The target was an RDAC family protein from Pseudostreptobacillus hongkongensis, and the sequence used may cover only one domain. The binding site spanned a helix with exposed hydrophobic side chains, neighbouring strands bearing charged and polar residues, and a loop near the N-terminus.

Target sequence: MKIVTFDNIIEINNLISKYGYKLYLRDACGAQSMQLKPLSEDHILSNSLYEDIENYFKKFETEIEYSMDKTFIFIKKN

Starting minibinder, 74 residues: QSVLDIVEELLDNGDRKAATRLIRAFLRRHGLAKYASERYRSLSDDDPEFLRVYIRHAVLELKARGKSDEEINQ

Computed backbone of the complex, before any changes:
């Protein structure tokens, strides 16, 4: 996948809403990034959240990278 | 003059209303109108730079659809 589209973000956010998290499109150093933020006090941080995001991008043969604190997500360049 | 330059100039002058109107008109012209409110919420409620981020991602998406710079910036 070349870029993350508005539809991609809508679809991912439908998938991860059960954890109380949302992805927001951001910019970093001339590239797309996504910020993972909790929506409420009752959010659930689990490996399943990250696995669901990773599996979404795997459908498009695309791998992702995380920032050190895992609050930002980037598309890996090949 | 690119749409990104026009939006940046409006925001630098503090004219958020004009920038918002231009972004909405841009989205309608290019068939992206359905994302206007969804994209606003998806970017952030509290991000003061959301308009800059929003227009940049709209332009990236149009380029990915094969639009030329000329087609985008008319």
């Amino acid at each position: 996948m070349k870029i993350v589209t508005f539809d991609n973000i809508i679809e991912i956010n439908n998938l991860i809403s059960k954890y109380g998290y949302k992805l927001y499109l951001r910019d970093a150093c001339g590239a797309q990034s996504m910020q993972l933020k909790p929506l409420s006090e009752d959010h659930i941080l689990s490996n399943s959240l990250y696995e669901d995001i990773e599996n979404y991008f795997k459908k498009f043969e695309t791998e992702i990278e995380y920032s050190m604190d895992k609050t930002f997500i980037f598309i890996k360049k090949n | 003059q690119s749409v990104l330059d026009i939006v940046e100039e409006l925001l630098d002058n503090g004219d958020r209303k004009a920038a918002t109107r231009l972004i909405r008109a841009f989205l309608r012209r290019h068939g992206l109108a359905k994302y206007a409110s969804e994209r606003y919420r998806s970017l952030s409620d509290d991000d003061p730079e959301f308009l800059r981020v929003y227009i940049r991602h709209a332009v990236l998406e149009l380029k990915a659809r094969g639009k030329s710079d000329e087609e985008i910036n008319q």

All structures and changes in binding described here were predicted by computation, and none was measured experimentally.

In the starting model, the binder's fourth helix supplied most of the interface. Its Tyr54, His57, Ala58 and Glu61 gathered around target Phe6, joined by Tyr35 from the third helix. Binder Asp47 and Arg56 formed salt bridges with target Arg26 and Asp27, respectively. Each design was compared with its parent, the best design up to that point, and substitutions were carried forward only when they improved on it.

Y35R replaced a third-helix tyrosine that lay against target Phe6, Asp7 and Ile10 and hydrogen-bonded to Asp7. The result was a predicted loss. The arginine formed a salt bridge with Asp7 but no longer touched Phe6 or Ile10, suggesting that the charge pair did not make up for the ring's hydrophobic packing.

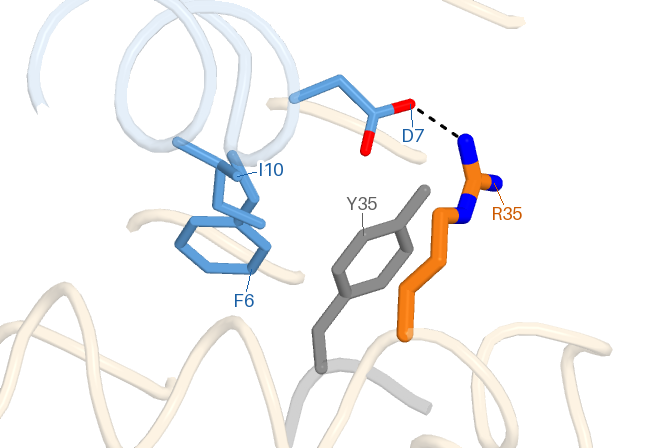
Y35R is shown beside target Phe6, Asp7 and Ile10, with the old side chain in gray, the new one in orange and target residues in blue. Throughout, dashed lines are the polar contacts of just the one model drawn; the text counts only contacts that most of the models share.

L43R changed a leucine in the loop between the binder's third and fourth helices, where it had no consistent contact with the target. A large predicted loss followed, and the binder could no longer be placed reliably. The parent's contacts did not explain this, although a long, charged side chain may have disturbed the loop.

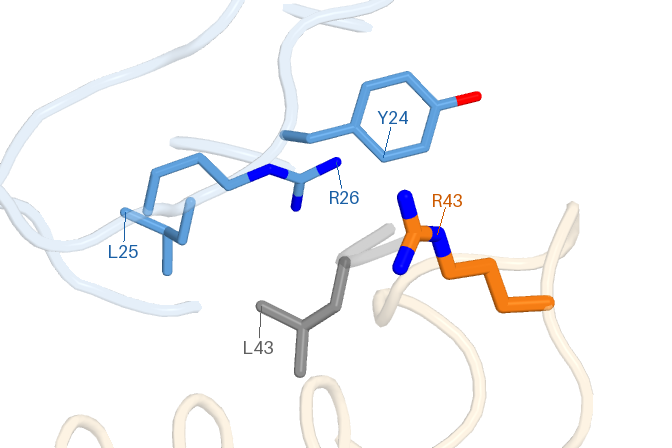
L43R is overlaid on the parent's pose, near target Tyr24, Leu25 and Arg26.

Y35W put a larger aromatic ring in place of the tyrosine that touched target Phe6, Asp7 and Ile10. This produced a large predicted loss, with no dependable model of the complex. Since arginine had also fared worse, the position probably suited tyrosine's particular combination of ring size and a hydroxyl within reach of Asp7.

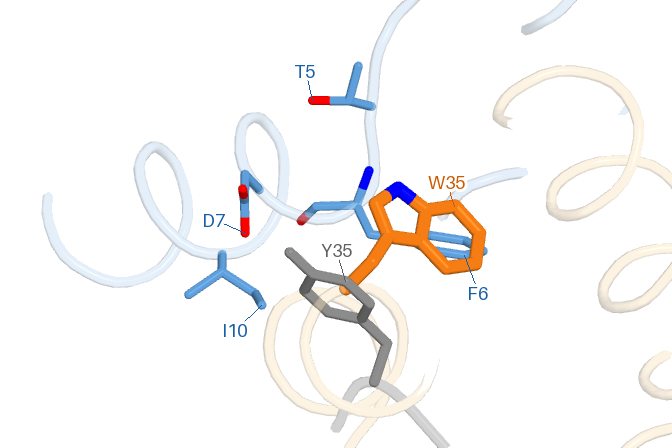
Y35W is overlaid on the parent's pose, with target Thr5, Phe6, Asp7 and Ile10.

S42E lengthened a loop residue that only grazed target Lys22 and gave it a negative charge. The design showed a predicted gain and became the parent. Glu42 rested against target Ile10 and made a backbone hydrogen bond with Lys22, while binder Arg39 also came into contact with Ile10. The benefit probably came from closer seating of the loop, as no salt bridge to Lys22 appeared.

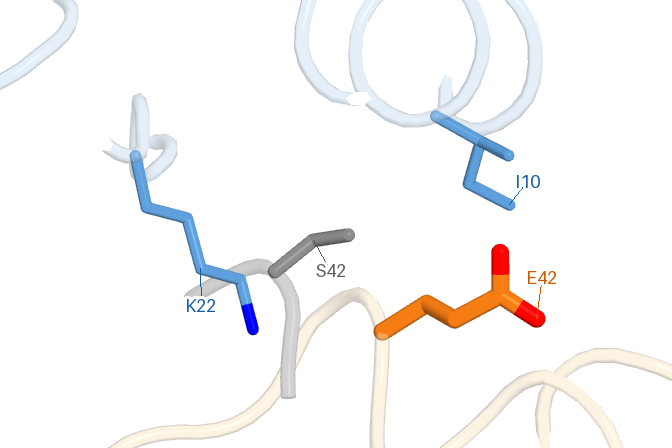
S42E is shown with target Ile10 and Lys22, with the earlier binder overlaid on the new pose.

A58M introduced a long, flexible side chain at a fourth-helix alanine that sat against target Phe6. The predicted loss was large, and no reliable binding arrangement emerged. Alanine's methyl group probably allowed the helix to approach the aromatic ring closely, leaving little room for methionine.

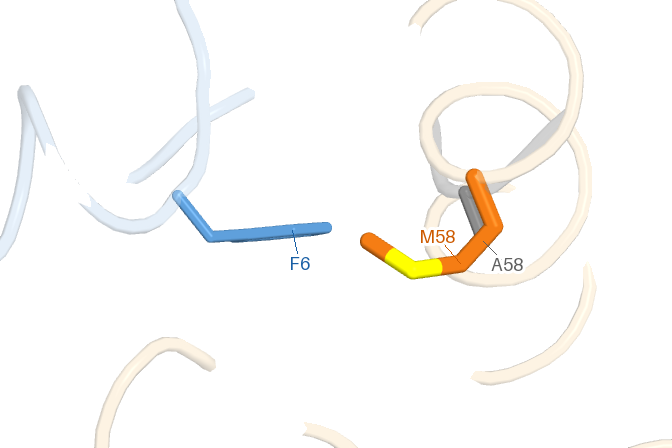
A58M is shown next to target Phe6.

K17A removed a positive charge from the binder's second helix, at a position with no lasting target contact. Predicted binding was essentially unchanged, and the substitution was not kept. The alanine did not engage the target either, consistent with a position outside the interface.

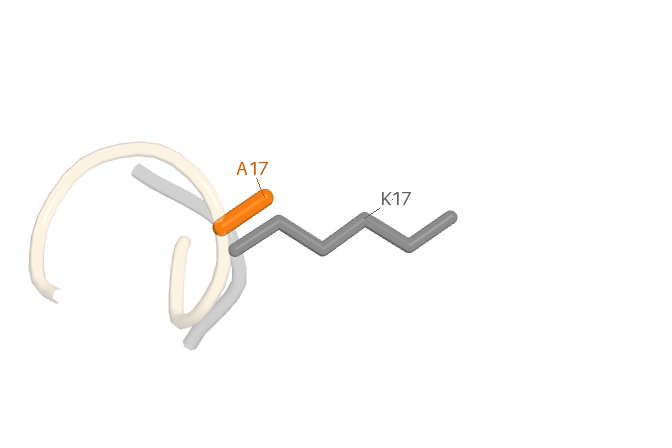
K17A is shown with no target residue near enough to draw.

L43V+E61S shortened two binder side chains. In the parent carrying S42E, Leu43 now lay against target Phe6, Ile9 and Ile10, while Glu61 touched target Ile3, Thr5 and Phe6 and hydrogen-bonded to the Phe6 backbone. Together the substitutions caused a large predicted loss and left the binder's placement uncertain. Reduced reach at either position could have been responsible, and this design did not separate them.

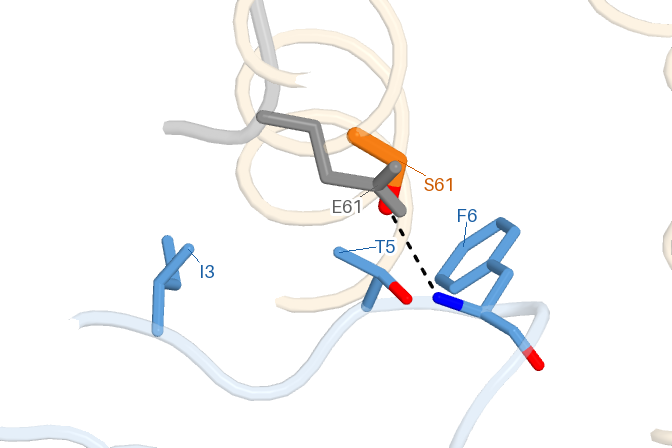
The E61S substitution is shown with target Ile3, Thr5 and Phe6.

Y54K exchanged a fourth-helix tyrosine in contact with target Phe6 for lysine. It led to a large predicted loss, without a well-defined complex. The likely cost was removing an aromatic partner of Phe6 and putting a charge beside that nonpolar ring.

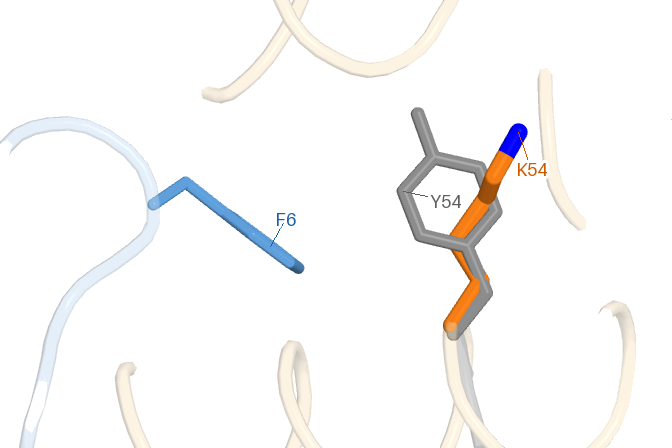
Y54K is shown beside target Phe6.

Q1E made the binder's first residue acidic, where the glutamine had formed no stable contact with the target. The predicted effect was neutral, so the parent was retained. Glu1 also stayed clear of the interface, which probably explained why its charge mattered little.

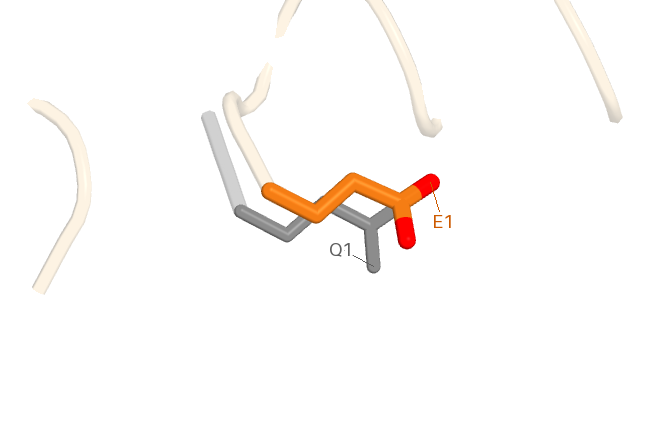
Q1E is shown with no target residue within drawing distance.

S2N+E61R combined a change at Ser2, which had no regular target contact, with a charge reversal at Glu61, which touched target Ile3, Thr5 and Phe6. The pair gave a large predicted loss, and the model did not settle on a trustworthy pose. Arginine cannot accept a hydrogen bond from a backbone amide as glutamate can, making E61R the likelier cause, although its effect was not isolated.

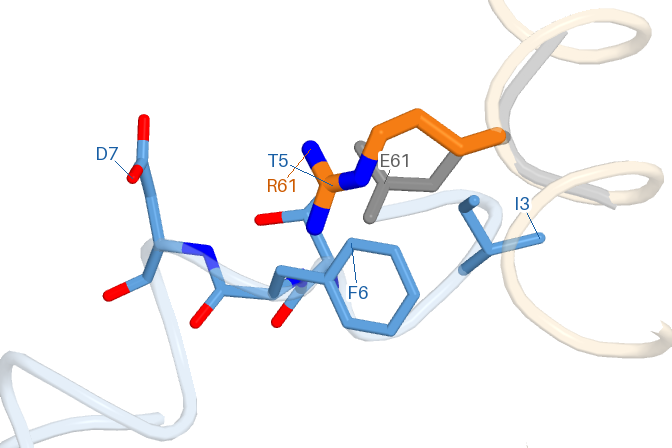
E61R is overlaid on the parent's pose, with target Ile3, Thr5, Phe6 and Asp7.

A58L placed a branched hydrophobic side chain at the alanine facing target Phe6. A large predicted loss resulted, with no credible placement of the binder. As with methionine, the added bulk appeared to outweigh any benefit of more hydrophobic surface.

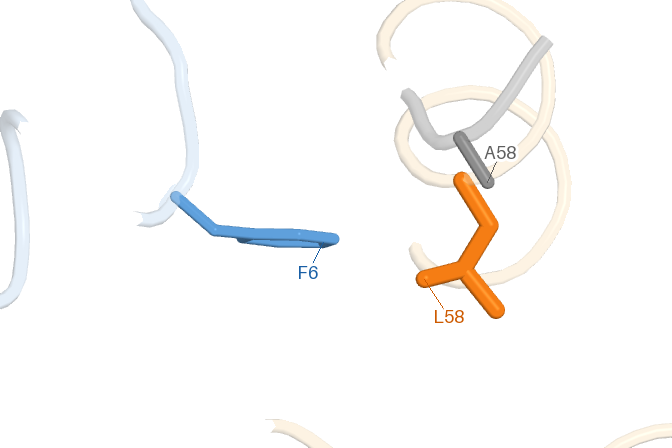
A58L is shown against target Phe6.

L43S put a small polar residue in place of the loop leucine that contacted target Phe6, Ile9 and Ile10. The design registered a predicted loss. Ser43 made no persistent contact, and the binder shifted on the target. Binder Glu42 moved from target Ile10 to Tyr24, binder Arg39 also left Ile10, and a salt bridge between binder Lys34 and target Asp7 disappeared. These changes suggested that the leucine held the loop in position for its neighbours.

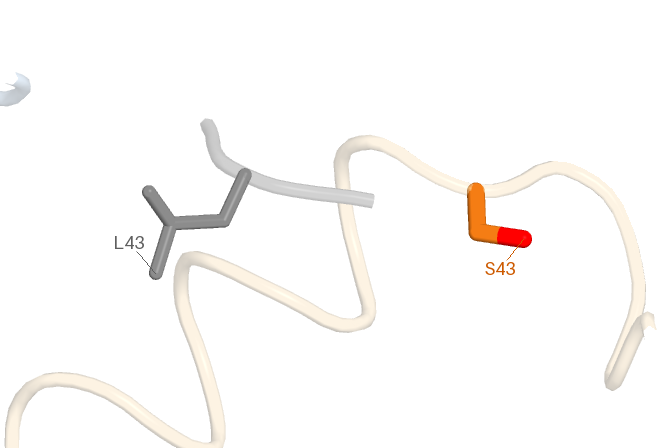
L43S is shown with the earlier binder overlaid on the new pose and no target residue close enough to draw.

E61M substituted a nonpolar side chain of similar length for the glutamate that lay along target Ile3, Thr5 and Phe6 and bonded to the Phe6 backbone. This was a large predicted loss, and the complex could not be modelled with confidence. Methionine could offer packing but no carboxylate, which pointed to the backbone hydrogen bond as an important part of this contact.

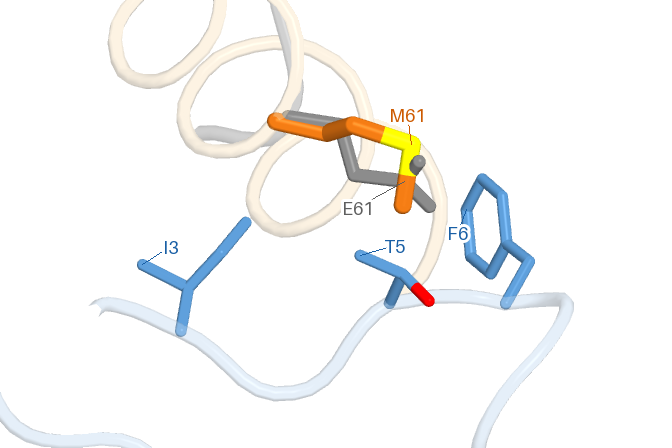
E61M is shown with target Ile3, Thr5 and Phe6.

A58Q brought a polar amide to the position where alanine met target Phe6. It too incurred a large predicted loss and left the binding mode unresolved. Methionine, leucine and glutamine differ in shape and polarity but are all larger than alanine, so lack of space was the simplest explanation.

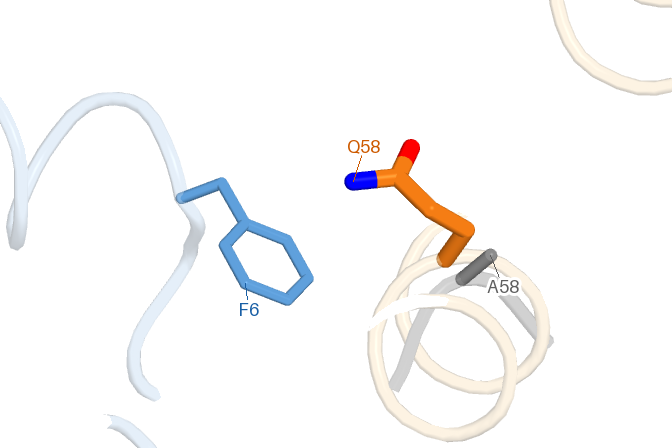
A58Q is shown alongside target Phe6.

V53H replaced a fourth-helix valine that rested on the target strand at Leu25 and Arg26. A predicted gain made this design the new parent, carrying S42E+V53H. His53 kept the Arg26 contact, gave up Leu25 and hydrogen-bonded to target Asp27. Elsewhere, binder Asp46 gained a salt bridge with target Lys37, while binder Glu61 stopped packing against Phe6 but kept its bond to that residue's backbone. A ring able to both pack and hydrogen-bond probably suited this charged stretch better than valine did.

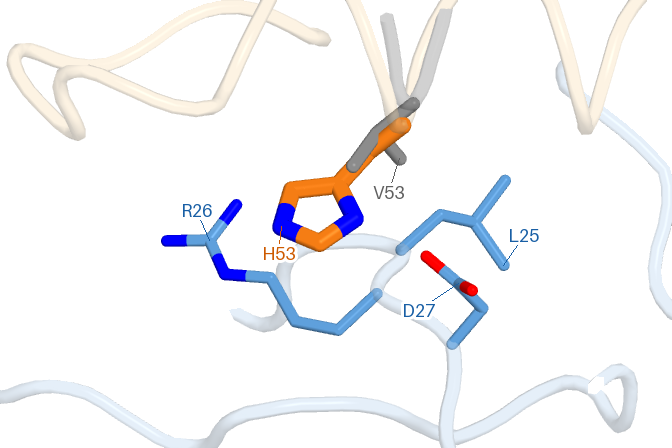
V53H is shown with target Leu25, Arg26 and Asp27.

E42Y introduced an aromatic ring at the loop glutamate that touched target Ile10 and made a backbone hydrogen bond with Lys22. The outcome was a large predicted loss. Tyr42 only brushed target Ile9, Ile10, Lys22 and Tyr24. Binder Leu43 also lost its contact with Ile10, and binder His53 its hydrogen bond to Asp27. The bulky ring may have unseated the loop, with effects reaching the fourth helix.

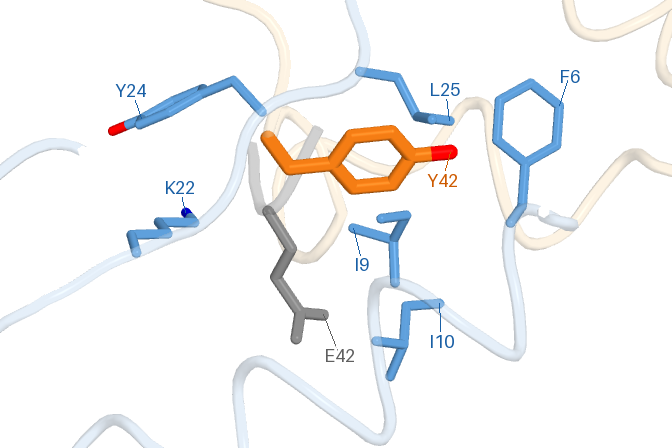
E42Y is shown with target Phe6, Ile9, Ile10, Lys22, Tyr24 and Leu25, with the earlier binder overlaid on the new pose.

L60V shortened a fourth-helix leucine that leaned on target Gln32. It brought a predicted loss. Val60 touched target Ile3 instead, so the cost may have reflected the missing Gln32 contact, valine's weaker tendency to form helices, or both.

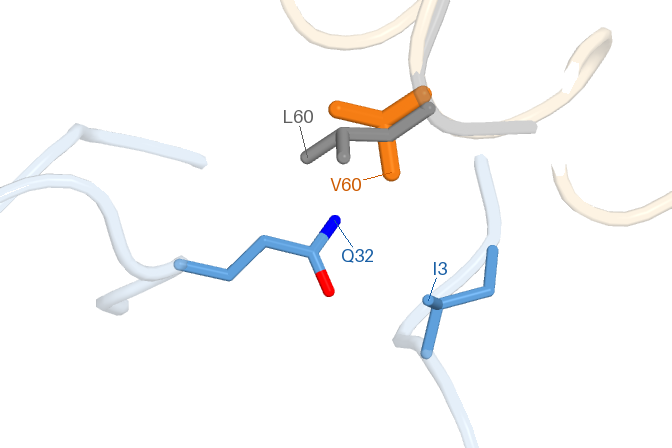
L60V is shown with target Ile3 and Gln32.

E61T placed a short, hydroxyl-bearing residue at the glutamate that contacted target Ile3 and Thr5 and hydrogen-bonded to the Phe6 backbone. The design suffered a large predicted loss and yielded no reliable pose. Taken with the other substitutions here, this suggested that neither polarity nor length was enough alone, and that the position needed a carboxylate with glutamate's reach.

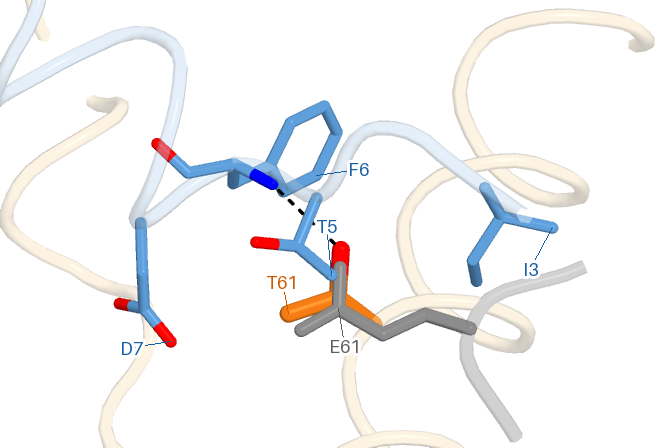
E61T is shown with target Ile3, Thr5, Phe6 and Asp7.

Y54F+H57L made two fourth-helix residues less polar. Tyr54 touched target Phe6, while His57 contacted target Phe6, Leu25 and Gln32 and hydrogen-bonded to Gln32 and the Arg26 backbone. The combination delivered a predicted gain and was kept. Phe54 remained against Phe6, and Leu57 lay across target Phe6, Leu25, Arg26 and Asp27 without the histidine's hydrogen bonds. Binder Leu43 lost contact with target Ile9, and the side chain of target Asp27 lost its hydrogen bond with binder His53 and its salt bridge with binder Arg56. Better nonpolar packing around Phe6 may have outweighed these losses, but neither substitution could be credited individually.

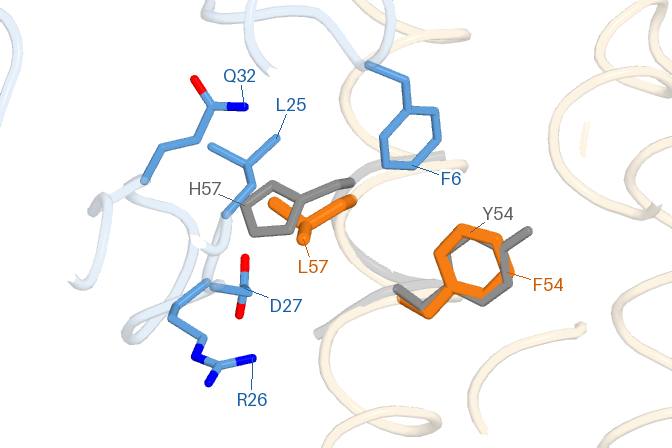
Y54F+H57L is shown with target Phe6, Leu25, Arg26, Asp27 and Gln32.

The best design overall carried S42E+V53H+Y54F+H57L. It showed a large predicted gain over the starting minibinder, and its interface was modelled with confidence.

Final sequence: QSVLDIVEELLDNGDRKAATRLIRAFLRRHGLAKYASERYRELSDDDPEFLRHFIRLAVLELKARGKSDEEINQ

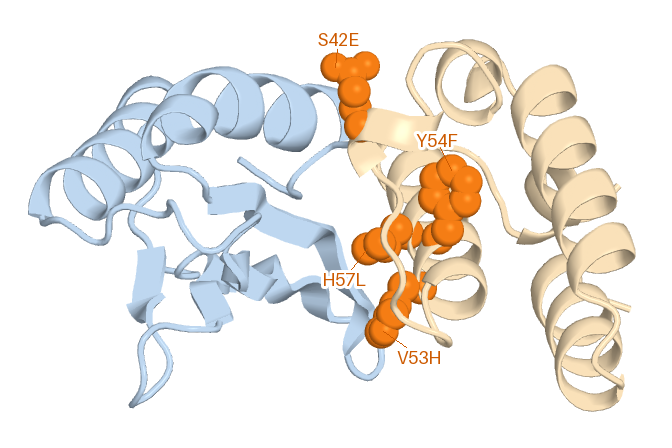
The whole final complex is shown with the target in pale blue, the binder in pale orange and the side chains changed by S42E+V53H+Y54F+H57L as orange spheres.

Overall, the predictions favored a close-fitting hydrophobic enclosure around target Phe6, built from binder Tyr35, Leu43, Phe54, Leu57 and Ala58, with Phe54 and Leu57 supported only as a pair. They favored glutamate at binder position 61 to bond with the Phe6 backbone, and leucine over valine at position 60 beside target Gln32. Along the target helix, the preferred residues were tyrosine at 35, reaching Asp7 and Ile10, and glutamate at 42, seated on Ile10. The target strands were met by polar partners: binder His53 lay on Arg26 and bonded to the Asp27 backbone, while binder Asp45, Asp46 and Asp47, which were never varied, formed salt bridges with Arg26, Lys37 or both. The predictions disfavored enlarging Ala58, replacing Glu61, putting arginine or tryptophan at 35, placing tyrosine at 42, making 43 polar or charged, and introducing lysine at 54. Charge changes at binder positions 1 and 17, away from the interface, made little predicted difference.